The target is a sugar phosphate isomerase/epimerase from the bacterium *Novosphingobium*, and the sequence used here may be one domain of it. Proteins of this family typically fold as a barrel of strands ringed by helices.

Target sequence: MEPDALDRLAIEFICAFGMPPVDFVRMATSLDVSRIGMAPAPITDNPHGFPAWDLRQDPALVRDMKAALGDSGISLAQGEGFLIMPGLEIADSEPLLDIFVELGAPMVNAVSLEQDRPRAIGQFAKLAEMAEARGMNATLEFMPLMWPATIVEADAFVIESSAANGKLMLDAMHLYRSGGSEADLAAIDPAHIGYAQLCDVPMPEGCAPPPPEQMGSYGEEARQERRRPGDGDLPLDRFLAAVPRDVTIGLETPIFSKAKAGVAPIDAIRPCVEAALSLLAALD

The site is built mostly from loops. One stretch runs from Pro40 to Ile43, another from Met85 to Leu88, a third from Met143 to Met146, and a fourth covers Pro212, Glu213, Met215 and Gly216. Helical residues add Arg56, Tyr218, Gly219, Glu220 and Arg223. Much of this surface is greasy, with methionines, prolines and leucines, but it also carries charge: Arg56 and Arg223 are positive, Glu213 and Glu220 negative.

The binder is a minibinder of 85 residues whose contacts come from three helices and the loops between them.

Starting design: MSEEIEEFFEELLELLDEDEVDEELEDLLREAIRQLAMFEFLLGIIEVAGKNGLVDGKEFESFKRDLLQDFEDLKKEFRKRRKKR

This is the structural model for those sequences.
Amino acid sequence: MEPDALDRLAIEFICAFGMPPVDFVRMATSLDVSRIGMAPAPITDNPHGFPAWDLRQDPALVRDMKAALGDSGISLAQGEGFLIMPGLEIADSEPLLDIFVELGAPMVNAVSLEQDRPRAIGQFAKLAEMAEARGMNATLEFMPLMWPATIVEADAFVIESSAANGKLMLDAMHLYRSGGSEADLAAIDPAHIGYAQLCDVPMPEGCAPPPPEQMGSYGEEARQERRRPGDGDLPLDRFLAAVPRDVTIGLETPIFSKAKAGVAPIDAIRPCVEAALSLLAALD
Amino acid sequence: MSEEIEEFFEELLELLDEDEVDEELEDLLREAIRQLAMFEFLLGIIEVAGKNGLVDGKEFESFKRDLLQDFEDLKKEFRKRRKKR
């Protein structure tokens, strides 16, 4: 049974540039979107001047967010903020998993900044083990300039981890900017796809990896300056057609230039939600 | 510190645009640019993570220090290889 486009779409927290959690739940309700991605604390610059908050340091805020989710019928689609990097032990993130359990997340997402490949795989395996004990999947997000950089490398990474609940997080920007295609995605076992993120970005003519002059800005673009679906060059109709139909689509469209210009978060996000729903509706 | 990274980036891009870049120099430049982009990407992520408390202050400073050392090592290796050609 295929979910409706509204039931499939989530709004990723990065879109809101650090909006406090209860406000973010209320905004999703106002956008008629039933699912959200969530981080434990802001993961961008703060162009809107929101007050500081941290779910890890504020049990009352966790309770307030849980109540807001229950009252609105909004659910978490994924929890993020898990970093694999030198000098960190992913096992120390176990309390964050417990926060996401309380908030009802079905999966958590990790990014690896670790150059030691066996260590990166081992840390992901540990995260997946802790997530499995809590009834959750763990996803790994690949991106250019890092390892794993491509969907093929990321699938091999997760297979090597031996984590049955380990899956891929597919960001459309990262798939195409790493030289991948919807054909590469279609060749992956659909059971390995845990979550997909929708955005748009420019694609310089004929260049799969970013051209040299744009490589230094990739991280800033990814974190803060995505485009509304349809405003860039990604083949999003083919992307969505290749993503398994039971996989959640998280809208990841932070647009810092609009936030800096004073556009309210809901006004920046609504056109992106509308574009995403139109693309999802066209799949049928 | 980002000024030093940006200056080196500009140096590499200027060399890449020169009329008489042979294949061996072009490969060296593109690899150096890729590594430099990786350092800037990692620094950007870790600075946001440190600012927002996603990483402890000591772990943030240790990782940042190691990245800046890798950047200095890249500059030395690039200049060493360029002299050999």
């Amino acid at each position: 049974m295929e979910p409706d486009a509204l039931d499939r779409l989530a709004i990723e927290f990065i879109c809101a540039f650090g909006m406090p959690p209860v406000d973010f739940v209320r905004m999703a309700t106002s956008l008629d979107v039933s699912r959200i991605g969530m981080a434990p604390a802001p993961i961008t610059d703060n162009p809107h001047g929101f007050p500081a908050w941290d779910l890890r340091q504020d049990p009352a805020l966790v309770r307030d967010m849980k109540a807001a989710l229950g009252d609105s019928g909004i659910s978490l689609a994924q929890g993020e903020g898990f970093l694999i990097m030198p000098g960190l032990e992913i096992a120390d993130s176990e309390p964050l998993l417990d926060i996401f359990v309380e908030l009802g997340a079905p999966m958590v997402n990790a990014v690896s900044l670790e150059q030691d490949r066996p260590r990166a795989i081992g840390q992901f395996a540990k995260l997946a083990e802790m997530a499995e004990a809590r009834g959750m999947n763990a996803t790994l997000e690949f991106m250019p300039l890092m390892w794993p950089a491509t969907i093929v490398e990321a699938d091999a990474f997760v297979i090597e981890s031996s984590a049955a609940n380990g899956k891929l997080m597919l960001d459309a920007m990262h798939l195409y900017r790493s030289g991948g295609s919807e054909a590469d995605l279609a060749a992956i076992d659909p059971a390995h796809i845990g979550y997909a993120q929708l955005c748009d970005v420019p694609m310089p003519e004929g260049c799969a990896p970013p051209p040299p002059e744009q490589m230094g800005s990739y991280g800033e673009e990814a974190r803060q300056e995505r485009r509304r679906p349809g405003d860039g060059d990604l083949p999003l109709d083919r992307f969505l057609a290749a993503v398994p139909r039971d996989v959640t689509i998280g809208l990841e469209t932070p647009i810092f230039s609009k936030a800096k210009a004073g556009v309210a978060p809901i006004d920046a996000i609504r056109p992106c939600v509308e574009a995403a729903l139109s693309l999802l509706a066209a799949l049928d | 510190m980002s000024e030093e990274i940006e200056e080196f980036f500009e140096e590499l891009l200027e060399l890449l645009d020169e009329d008489e870049v042979d294949e061996e120099l072009e490969d060296l430049l593109r690899e150096a640019i890729r590594q430099l982009a990786m350092f800037e990407f990692l620094l950007g992520i870790i600075e946001v993570a440190g600012k927002n408390g996603l990483v402890d202050g000591k772990e943030f400073e240790s990782f940042k220090r190691d990245l800046l050392q890798d950047f200095e090592d890249l500059k030395k290796e690039f200049r060493k290889r360029r002299k050999k050609r």

Its second helix does most of the work. Phe41 lies against Met143, Leu145, Met146 and Gly219, Ala37 against Leu145 and Met215, and Ile33 against Pro212. Phe9 on the first helix meets Gly216, and Phe63 on the third meets Met85 and Pro86. Nothing described here was made or tested in a laboratory; the structures and the binding effects alike are computed predictions. Each trial below is compared with the incumbent, the best design up to that point.

Trial 1 made two replacements on the binder's second helix, V48I/N52S. Together they were predicted to be tolerated, with no real change in affinity, so the starting design stayed the incumbent. Val48 had rested on the target's Ile43 and Thr44; Ile48 kept Ile43 and exchanged Thr44 for Arg223. The side chain of Asn52 had hydrogen-bonded to the backbone of Pro42, and Ser52 did the same, while its own backbone also bonded to Arg56. Both new residues resemble the old ones in character, which probably explains the small effect.

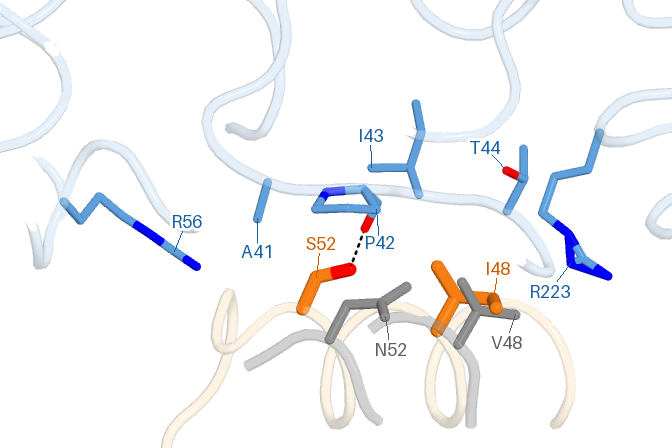
Close-up of V48I/N52S near the target's Ile43, Pro42 and Arg56, with the old side chains gray, the new ones orange and the target's residues blue. In every panel, a dashed line is a polar contact in that particular model; a bond that most other predictions lack is treated as absent in the text.

Trial 2 tested G44W, also on the second helix. Predicted affinity was lower, and the replacement was dropped. Gly44, which has no side chain, had only light contact with the target's Arg223. The model could not settle on a reliable position for Trp44, so its contacts cannot be read. A likely reason for the loss is sheer size, since tryptophan is the largest side chain and glycine had left little room to spare.

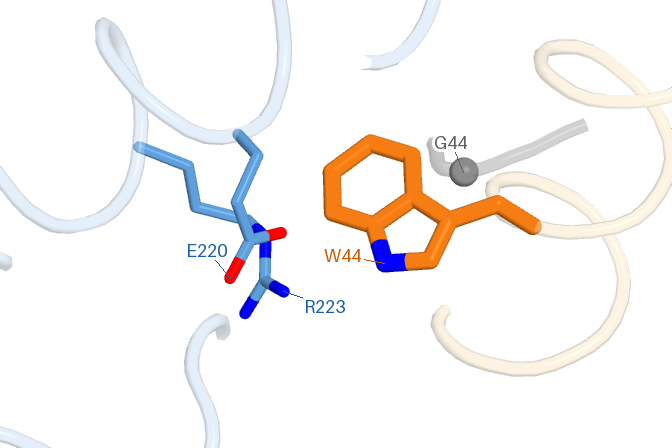
Close-up of G44W beside the target's Glu220 and Arg223.

Trial 3 tested E59S, on the third helix. It was predicted to be strongly advantageous, and the design carrying Ser59 became the incumbent. Glu59 had sat close to the target's Gly87 and Leu88 without a firm contact, and Ser59 was similarly loose, near Met85 and Gly87. Elsewhere, Phe9 gained Met215, Phe41 gained Tyr218 and Val48 gained Arg223. Serine may suit this spot because it is small and uncharged beside a mostly nonpolar loop, though the local contacts look too slight to account for so large a gain.

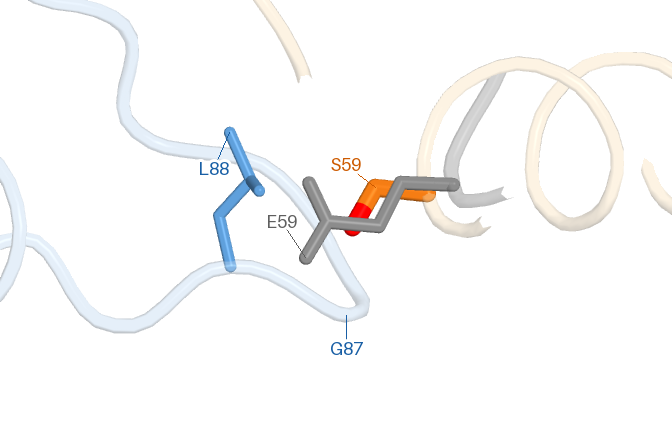
Close-up of E59S beside the target's Gly87 and Leu88.

Trial 4 paired two replacements on the second helix, R34Q/I46V. The pair was predicted to be severely damaging, and the incumbent stood. Arg34 had made light contact with Leu145 and Met215, whereas Gln34 lay more firmly on Met215. Ile46 had been set against Met85; the shorter Val46 only grazed Met85 and Leu113. The lost bulk at 46 is a plausible cause, but the trial cannot separate it from the change at 34.

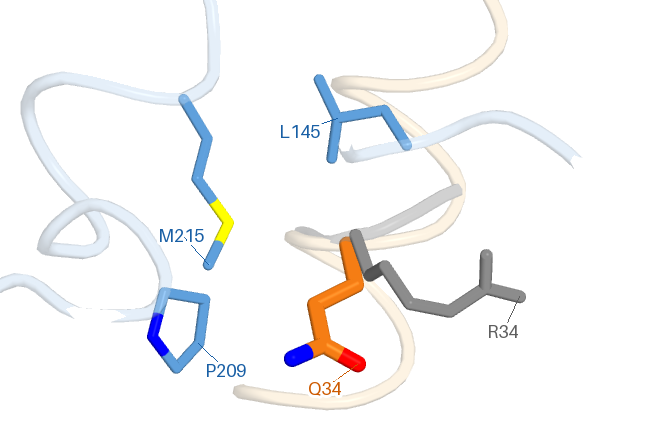
Close-up of R34Q, with the target's Leu145, Pro209 and Met215.

Trial 5 tested L54V, in the loop that follows the second helix. Predicted affinity was far lower, so Leu54 was kept. Leu54 had light contacts spread across the target's Pro40, Ala41, Pro42, Ile43 and Arg56. Val54 touched only Ala41, Arg56 and Gly81, just as lightly. Farther off, Phe9 lost Met215, Ala37 lost Leu145 and Phe41 lost Tyr218, although Met38 gained Met146. Valine is the smaller side chain and probably covers less of this loop.

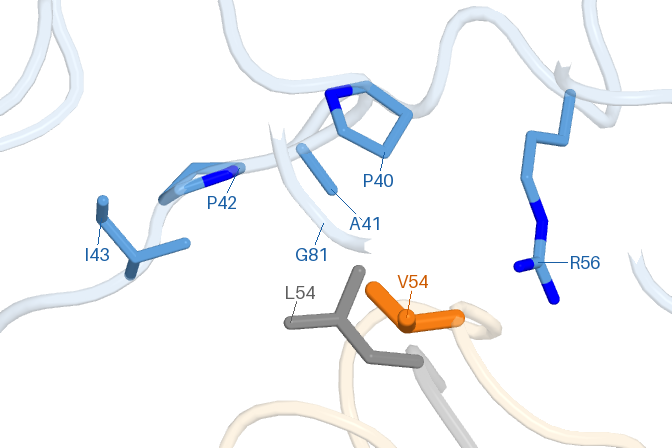
Close-up of L54V near the target's Pro40, Pro42, Ile43, Arg56 and Gly81.

Trial 6 made two replacements on the second helix, I33F/G44D. The pair was predicted to be advantageous, and it was carried forward as the new incumbent. Ile33 had rested on Pro212 and Met215; Phe33 rested on Pro212 and Glu213. Asp44 lay against Gly219 and formed a salt bridge with Arg223, which glycine could not do. Glu40 picked up Gly216, while Phe9 lost Met215 and Gly216 and Leu13 lost Pro212. Opposite charges at 44 and 223 offer a sensible reason for the gain, but the larger ring at 33 may have contributed as much.

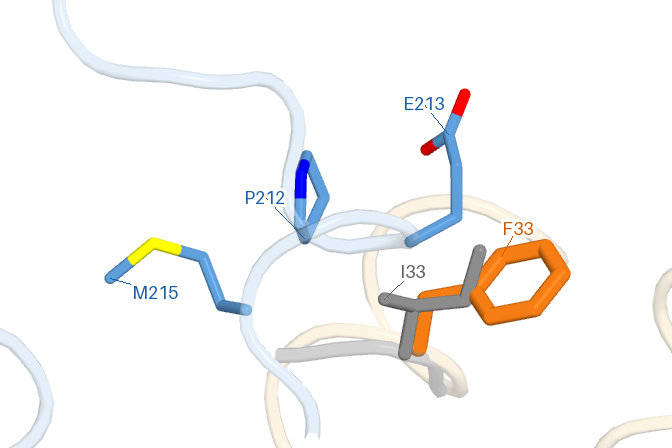
Close-up of I33F against the target's Pro212, Glu213 and Met215.

Trial 7 replaced two neighbors on the second helix, F41L/D44I. The pair was predicted to be severely damaging, and the incumbent was unchanged. Phe41 had spanned Met143, Leu145, Met146, Tyr218 and Gly219; Leu41 reached only Leu145 and Met146. Ile44 kept Gly219 and added Glu220, but it has no charge, so the salt bridge with Arg223 was gone. Either loss could have hurt, and the trial does not say which mattered more.

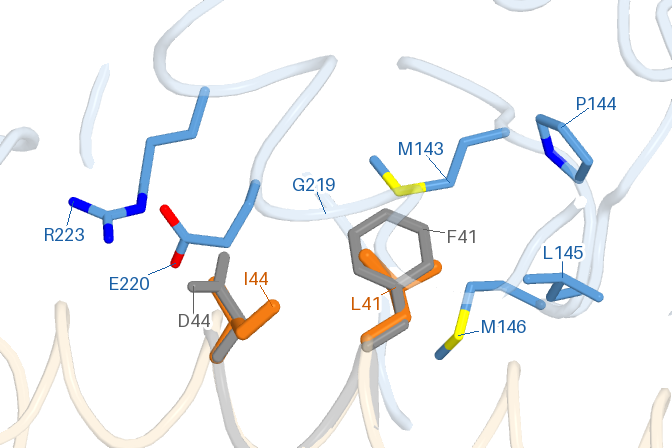
Close-up of F41L/D44I, with the target's Met143, Leu145, Met146, Gly219 and Arg223.

Trial 8 tested R30W, near the start of the second helix. Predicted affinity was far lower, and Arg30 stayed. Arg30 had leaned on Pro212 and formed a salt bridge with Glu213. Trp30 still covered Pro212 and added Met215, but it carries no charge to pair with Glu213. Phe33 also lost its contact with Glu213, and Phe63 lost Leu113. Loss of the positive charge beside an acidic residue is a reasonable explanation, with the bulk of tryptophan another.

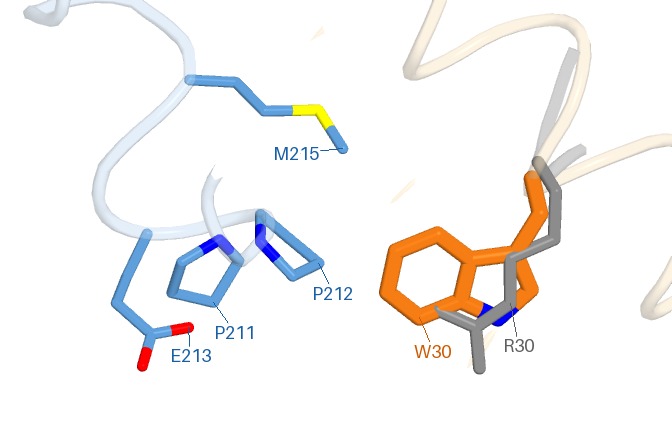
Close-up of R30W beside the target's Pro212, Glu213 and Met215.

Trial 9 tested F33Y, which adds one hydroxyl group to the ring at position 33. This replacement was predicted to be severely damaging, and Phe33 was retained. Phe33 had touched Pro212 and Glu213, while Tyr33 kept only Pro212. Asp44 also lost its contact with Gly219. The added polarity may be poorly suited to this spot, although the contacts lost seem modest for so large a drop.

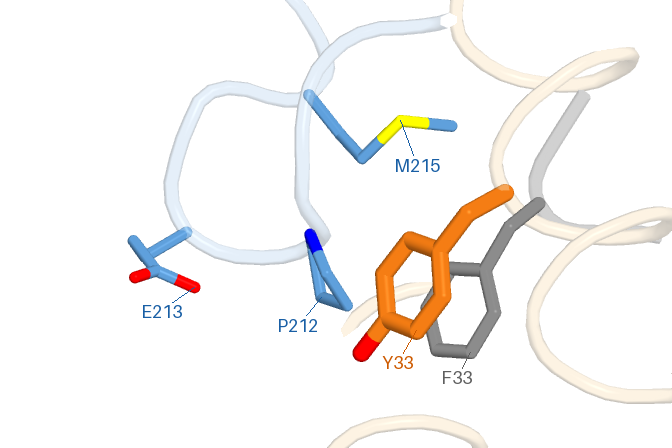
Close-up of F33Y against the target's Pro212, Glu213 and Met215.

Trial 10 combined L15E on the first helix with N52S at the end of the second. Predicted affinity was higher, and the design with both replacements became the incumbent. Neither Leu15 nor Glu15 had a lasting contact with the target. At 52, asparagine and serine made the same two links, from the side chain to the backbone of Pro42 and from the binder's backbone to Arg56. The contacts therefore do not explain the gain. A charged residue may simply suit position 15 better than a greasy one that touches nothing on the target, but the two effects were not separated.

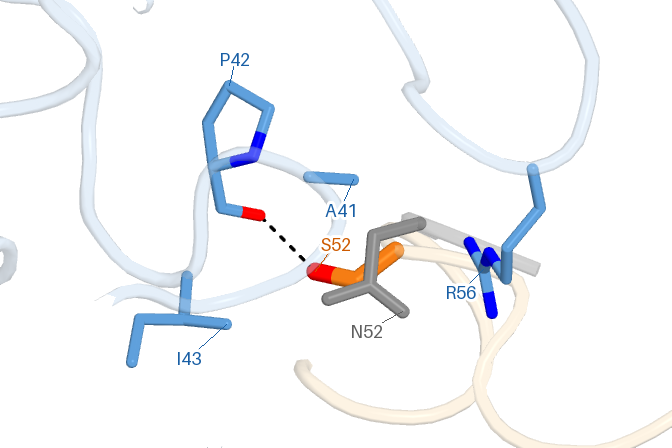
Close-up of N52S near the target's Pro42, Ile43 and Arg56.

Trial 11 tested E40M on the second helix. It was predicted to be tolerated, with affinity about level, and the incumbent kept Glu40. Both Glu40 and Met40 lay against Gly216, while Phe9 lost its contact with Glu213. Gly216 has neither a charge nor a side chain to distinguish the two, which fits the flat result.

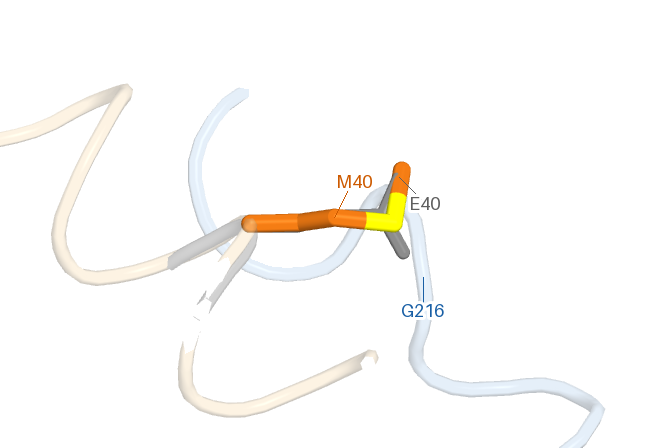
Close-up of E40M beside the target's Gly216.

Trial 12 paired M38K/E47T, both on the second helix. Predicted affinity was essentially unchanged, so the incumbent stayed in place. Met38 had rested on Leu145; Lys38 gave that up and formed a hydrogen bond with Gln115 instead. Position 47 had no lasting contact with the target either as glutamate or as threonine. One kind of contact seems to have been traded for another of similar worth.

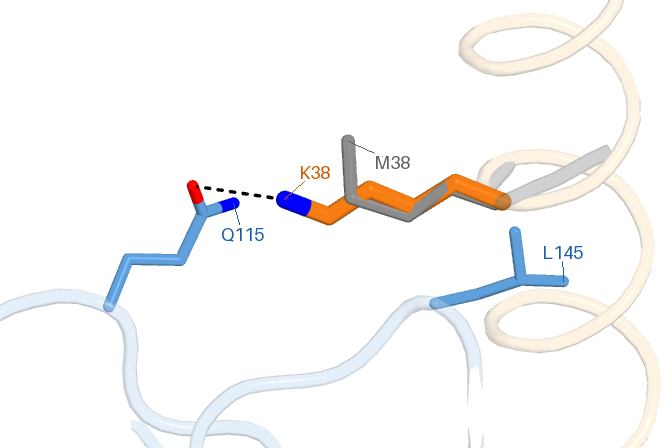
Close-up of M38K, with the target's Gln115 and Leu145.

Trial 13 paired R34L/V48I on the same helix. The two were predicted to be tolerated, without a gain that would displace the incumbent. Arg34 had brushed Leu145 and Pro212, and Leu34 settled more firmly on Pro212. Val48 and Ile48 both met Ile43 and Arg223. Position 48 again accepted either of two similar greasy side chains, this time in different company.

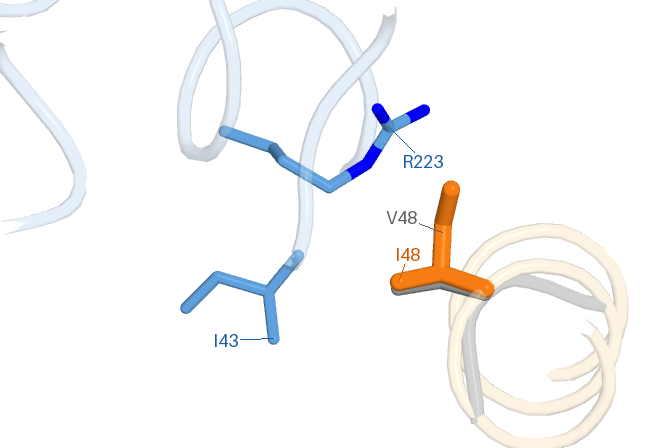
Close-up of V48I against the target's Ile43 and Arg223.

Trial 14 joined A37D, in the middle of the second helix, with V55L, in the loop after it. Predicted affinity was far lower, and neither replacement was kept. Ala37 had been tucked against Leu145 and Met215. Asp37 lost Met215 and had only faint contact with Leu145, Gly216, Ser217 and Tyr218. Val55 and Leu55 touched the same pair, Met85 and Leu88. Phe9 exchanged Glu213 for Met215, Arg30 lost Pro212 and Phe33 lost Glu213. A negative charge placed among nonpolar residues is the likelier culprit, though V55L was not tried alone.

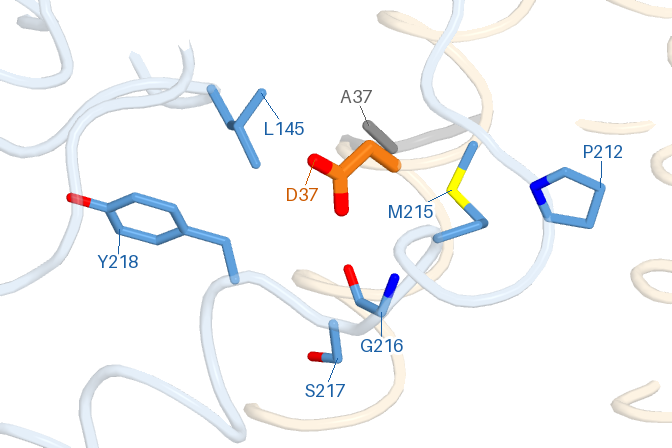
Close-up of A37D near the target's Leu145, Met215, Gly216 and Tyr218.

Trial 15 paired R30H/F33L on the second helix. The combination was predicted to be damaging, and the incumbent held. His30 kept the contact with Pro212 that Arg30 had made, and Leu33 kept both Pro212 and Glu213. Phe9 moved from Glu213 to Gly216, and Leu13 gained Glu213. The listed contacts do not show why affinity fell. Leucine does lack the flat ring of phenylalanine, which may count here, but histidine at 30 could be equally to blame.

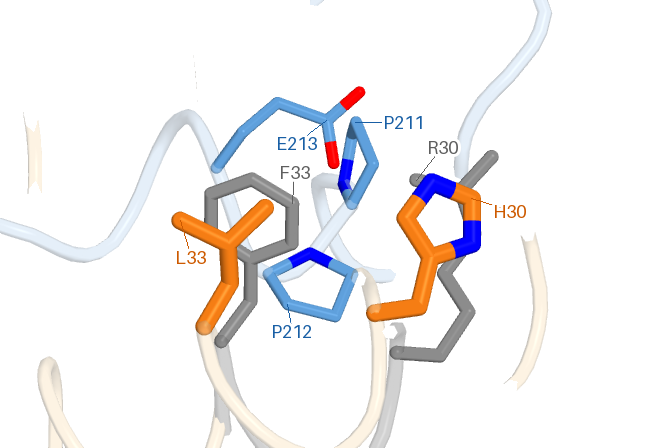
Close-up of R30H/F33L beside the target's Pro212 and Glu213.

Trial 16 paired F41Y/I45V on the second helix. It was predicted to be severely damaging, and the incumbent was left as it was. Tyr41 touched all five residues that Phe41 had, namely Met143, Leu145, Met146, Tyr218 and Gly219, and Val45 still met Leu113. Only Glu40's contact with Gly216 disappeared. The added hydroxyl among greasy neighbors may be unwelcome, but the contacts alone do not account for the size of the drop, and I45V shares the doubt.

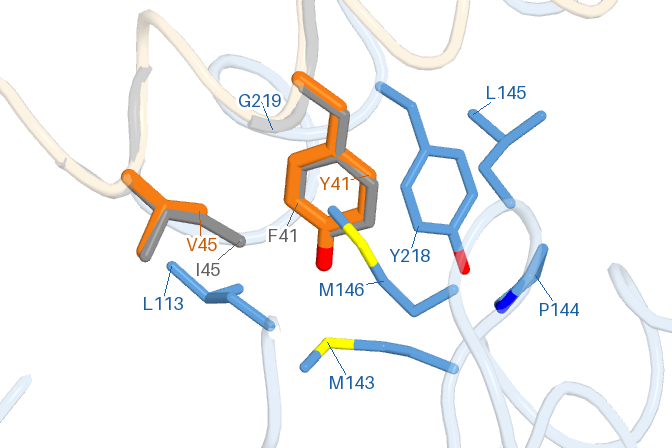
Close-up of F41Y/I45V, with the target's Leu113, Met143, Leu145, Met146 and Tyr218.

Trial 17 paired F9H on the first helix with I45K on the second. Predicted affinity was lower, and both replacements were set aside. Phe9 had rested on Glu213, whereas the side chain of His9 hydrogen-bonded to that residue's backbone. Lys45 stayed on Leu113 and added Met143, but Phe63 lost Leu113. Swapping two greasy side chains for more polar ones probably suited this surface poorly, and the trial cannot say which did the harm.

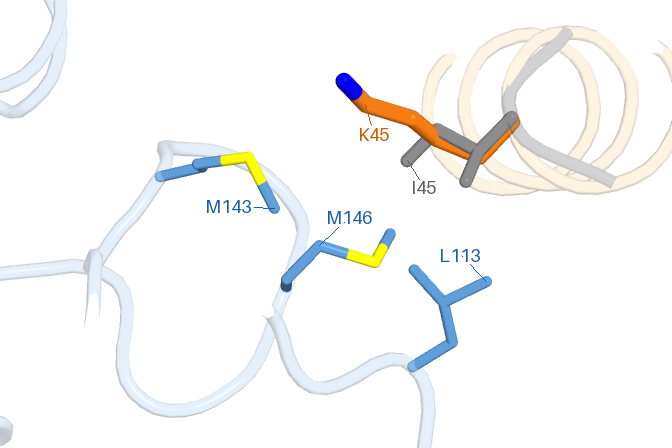
Close-up of I45K against the target's Leu113, Met143 and Met146.

The overall best was therefore the incumbent set in trial 10. It differs from the starting design by L15E, I33F, G44D, N52S and E59S, and its predicted affinity is far higher than the starting design's. In its final model, the side chain of Ser59 hydrogen-bonds to the backbone of Gly87.

Final design: MSEEIEEFFEELLEELDEDEVDEELEDLLREAFRQLAMFEFLLDIIEVAGKSGLVDGKSFESFKRDLLQDFEDLKKEFRKRRKKR

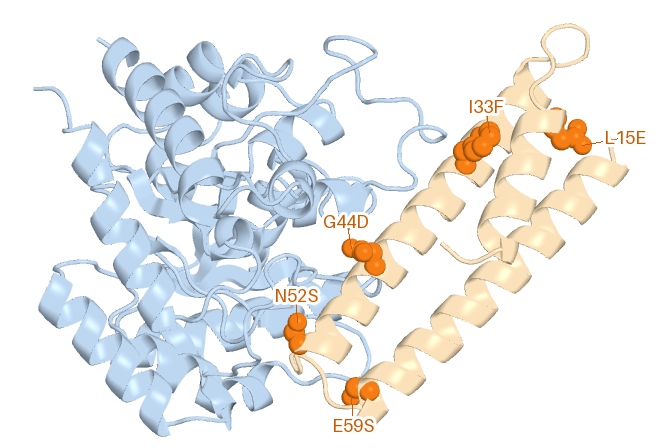
The whole final complex, with the target in pale blue, the binder in pale orange and the side chains that differ from the start as orange spheres.

What this target wants from a binder, according to these predictions, is a largely greasy second helix with a few well-placed polar groups. At position 33, facing Pro212 and Glu213, they favor phenylalanine; tyrosine alone was severely damaging, and leucine fell short alongside R30H. Phenylalanine also looks best at 41, among Met143, Leu145, Met146 and Tyr218, although both alternatives there were tried with a partner. Position 37, against Leu145 and Met215, appears to want something small and uncharged such as alanine, and position 46, against Met85, the full bulk of isoleucine, again with partners clouding the evidence. Leucine at 54 has clearer support, since valine alone cost a great deal.

Charge is favored only where it has a partner. Aspartate at 44 can pair with Arg223, while tryptophan there did poorly by itself. Arginine at 30 is preferred to tryptophan, yet its salt bridge with Glu213 is absent from the final model, so that link may not be the whole reason. At 59, beside Gly87, small neutral serine is strongly favored over glutamate. At 52, asparagine and serine both reach the backbone of Pro42.

Positions 38, 40 and 48 look forgiving, having accepted the replacements tried there without a clear change. The things to avoid are unpaired charge among the methionines and leucines, extra hydroxyls on the key rings, oversized side chains at 30 and 44, and trimming the greasy residue at 54.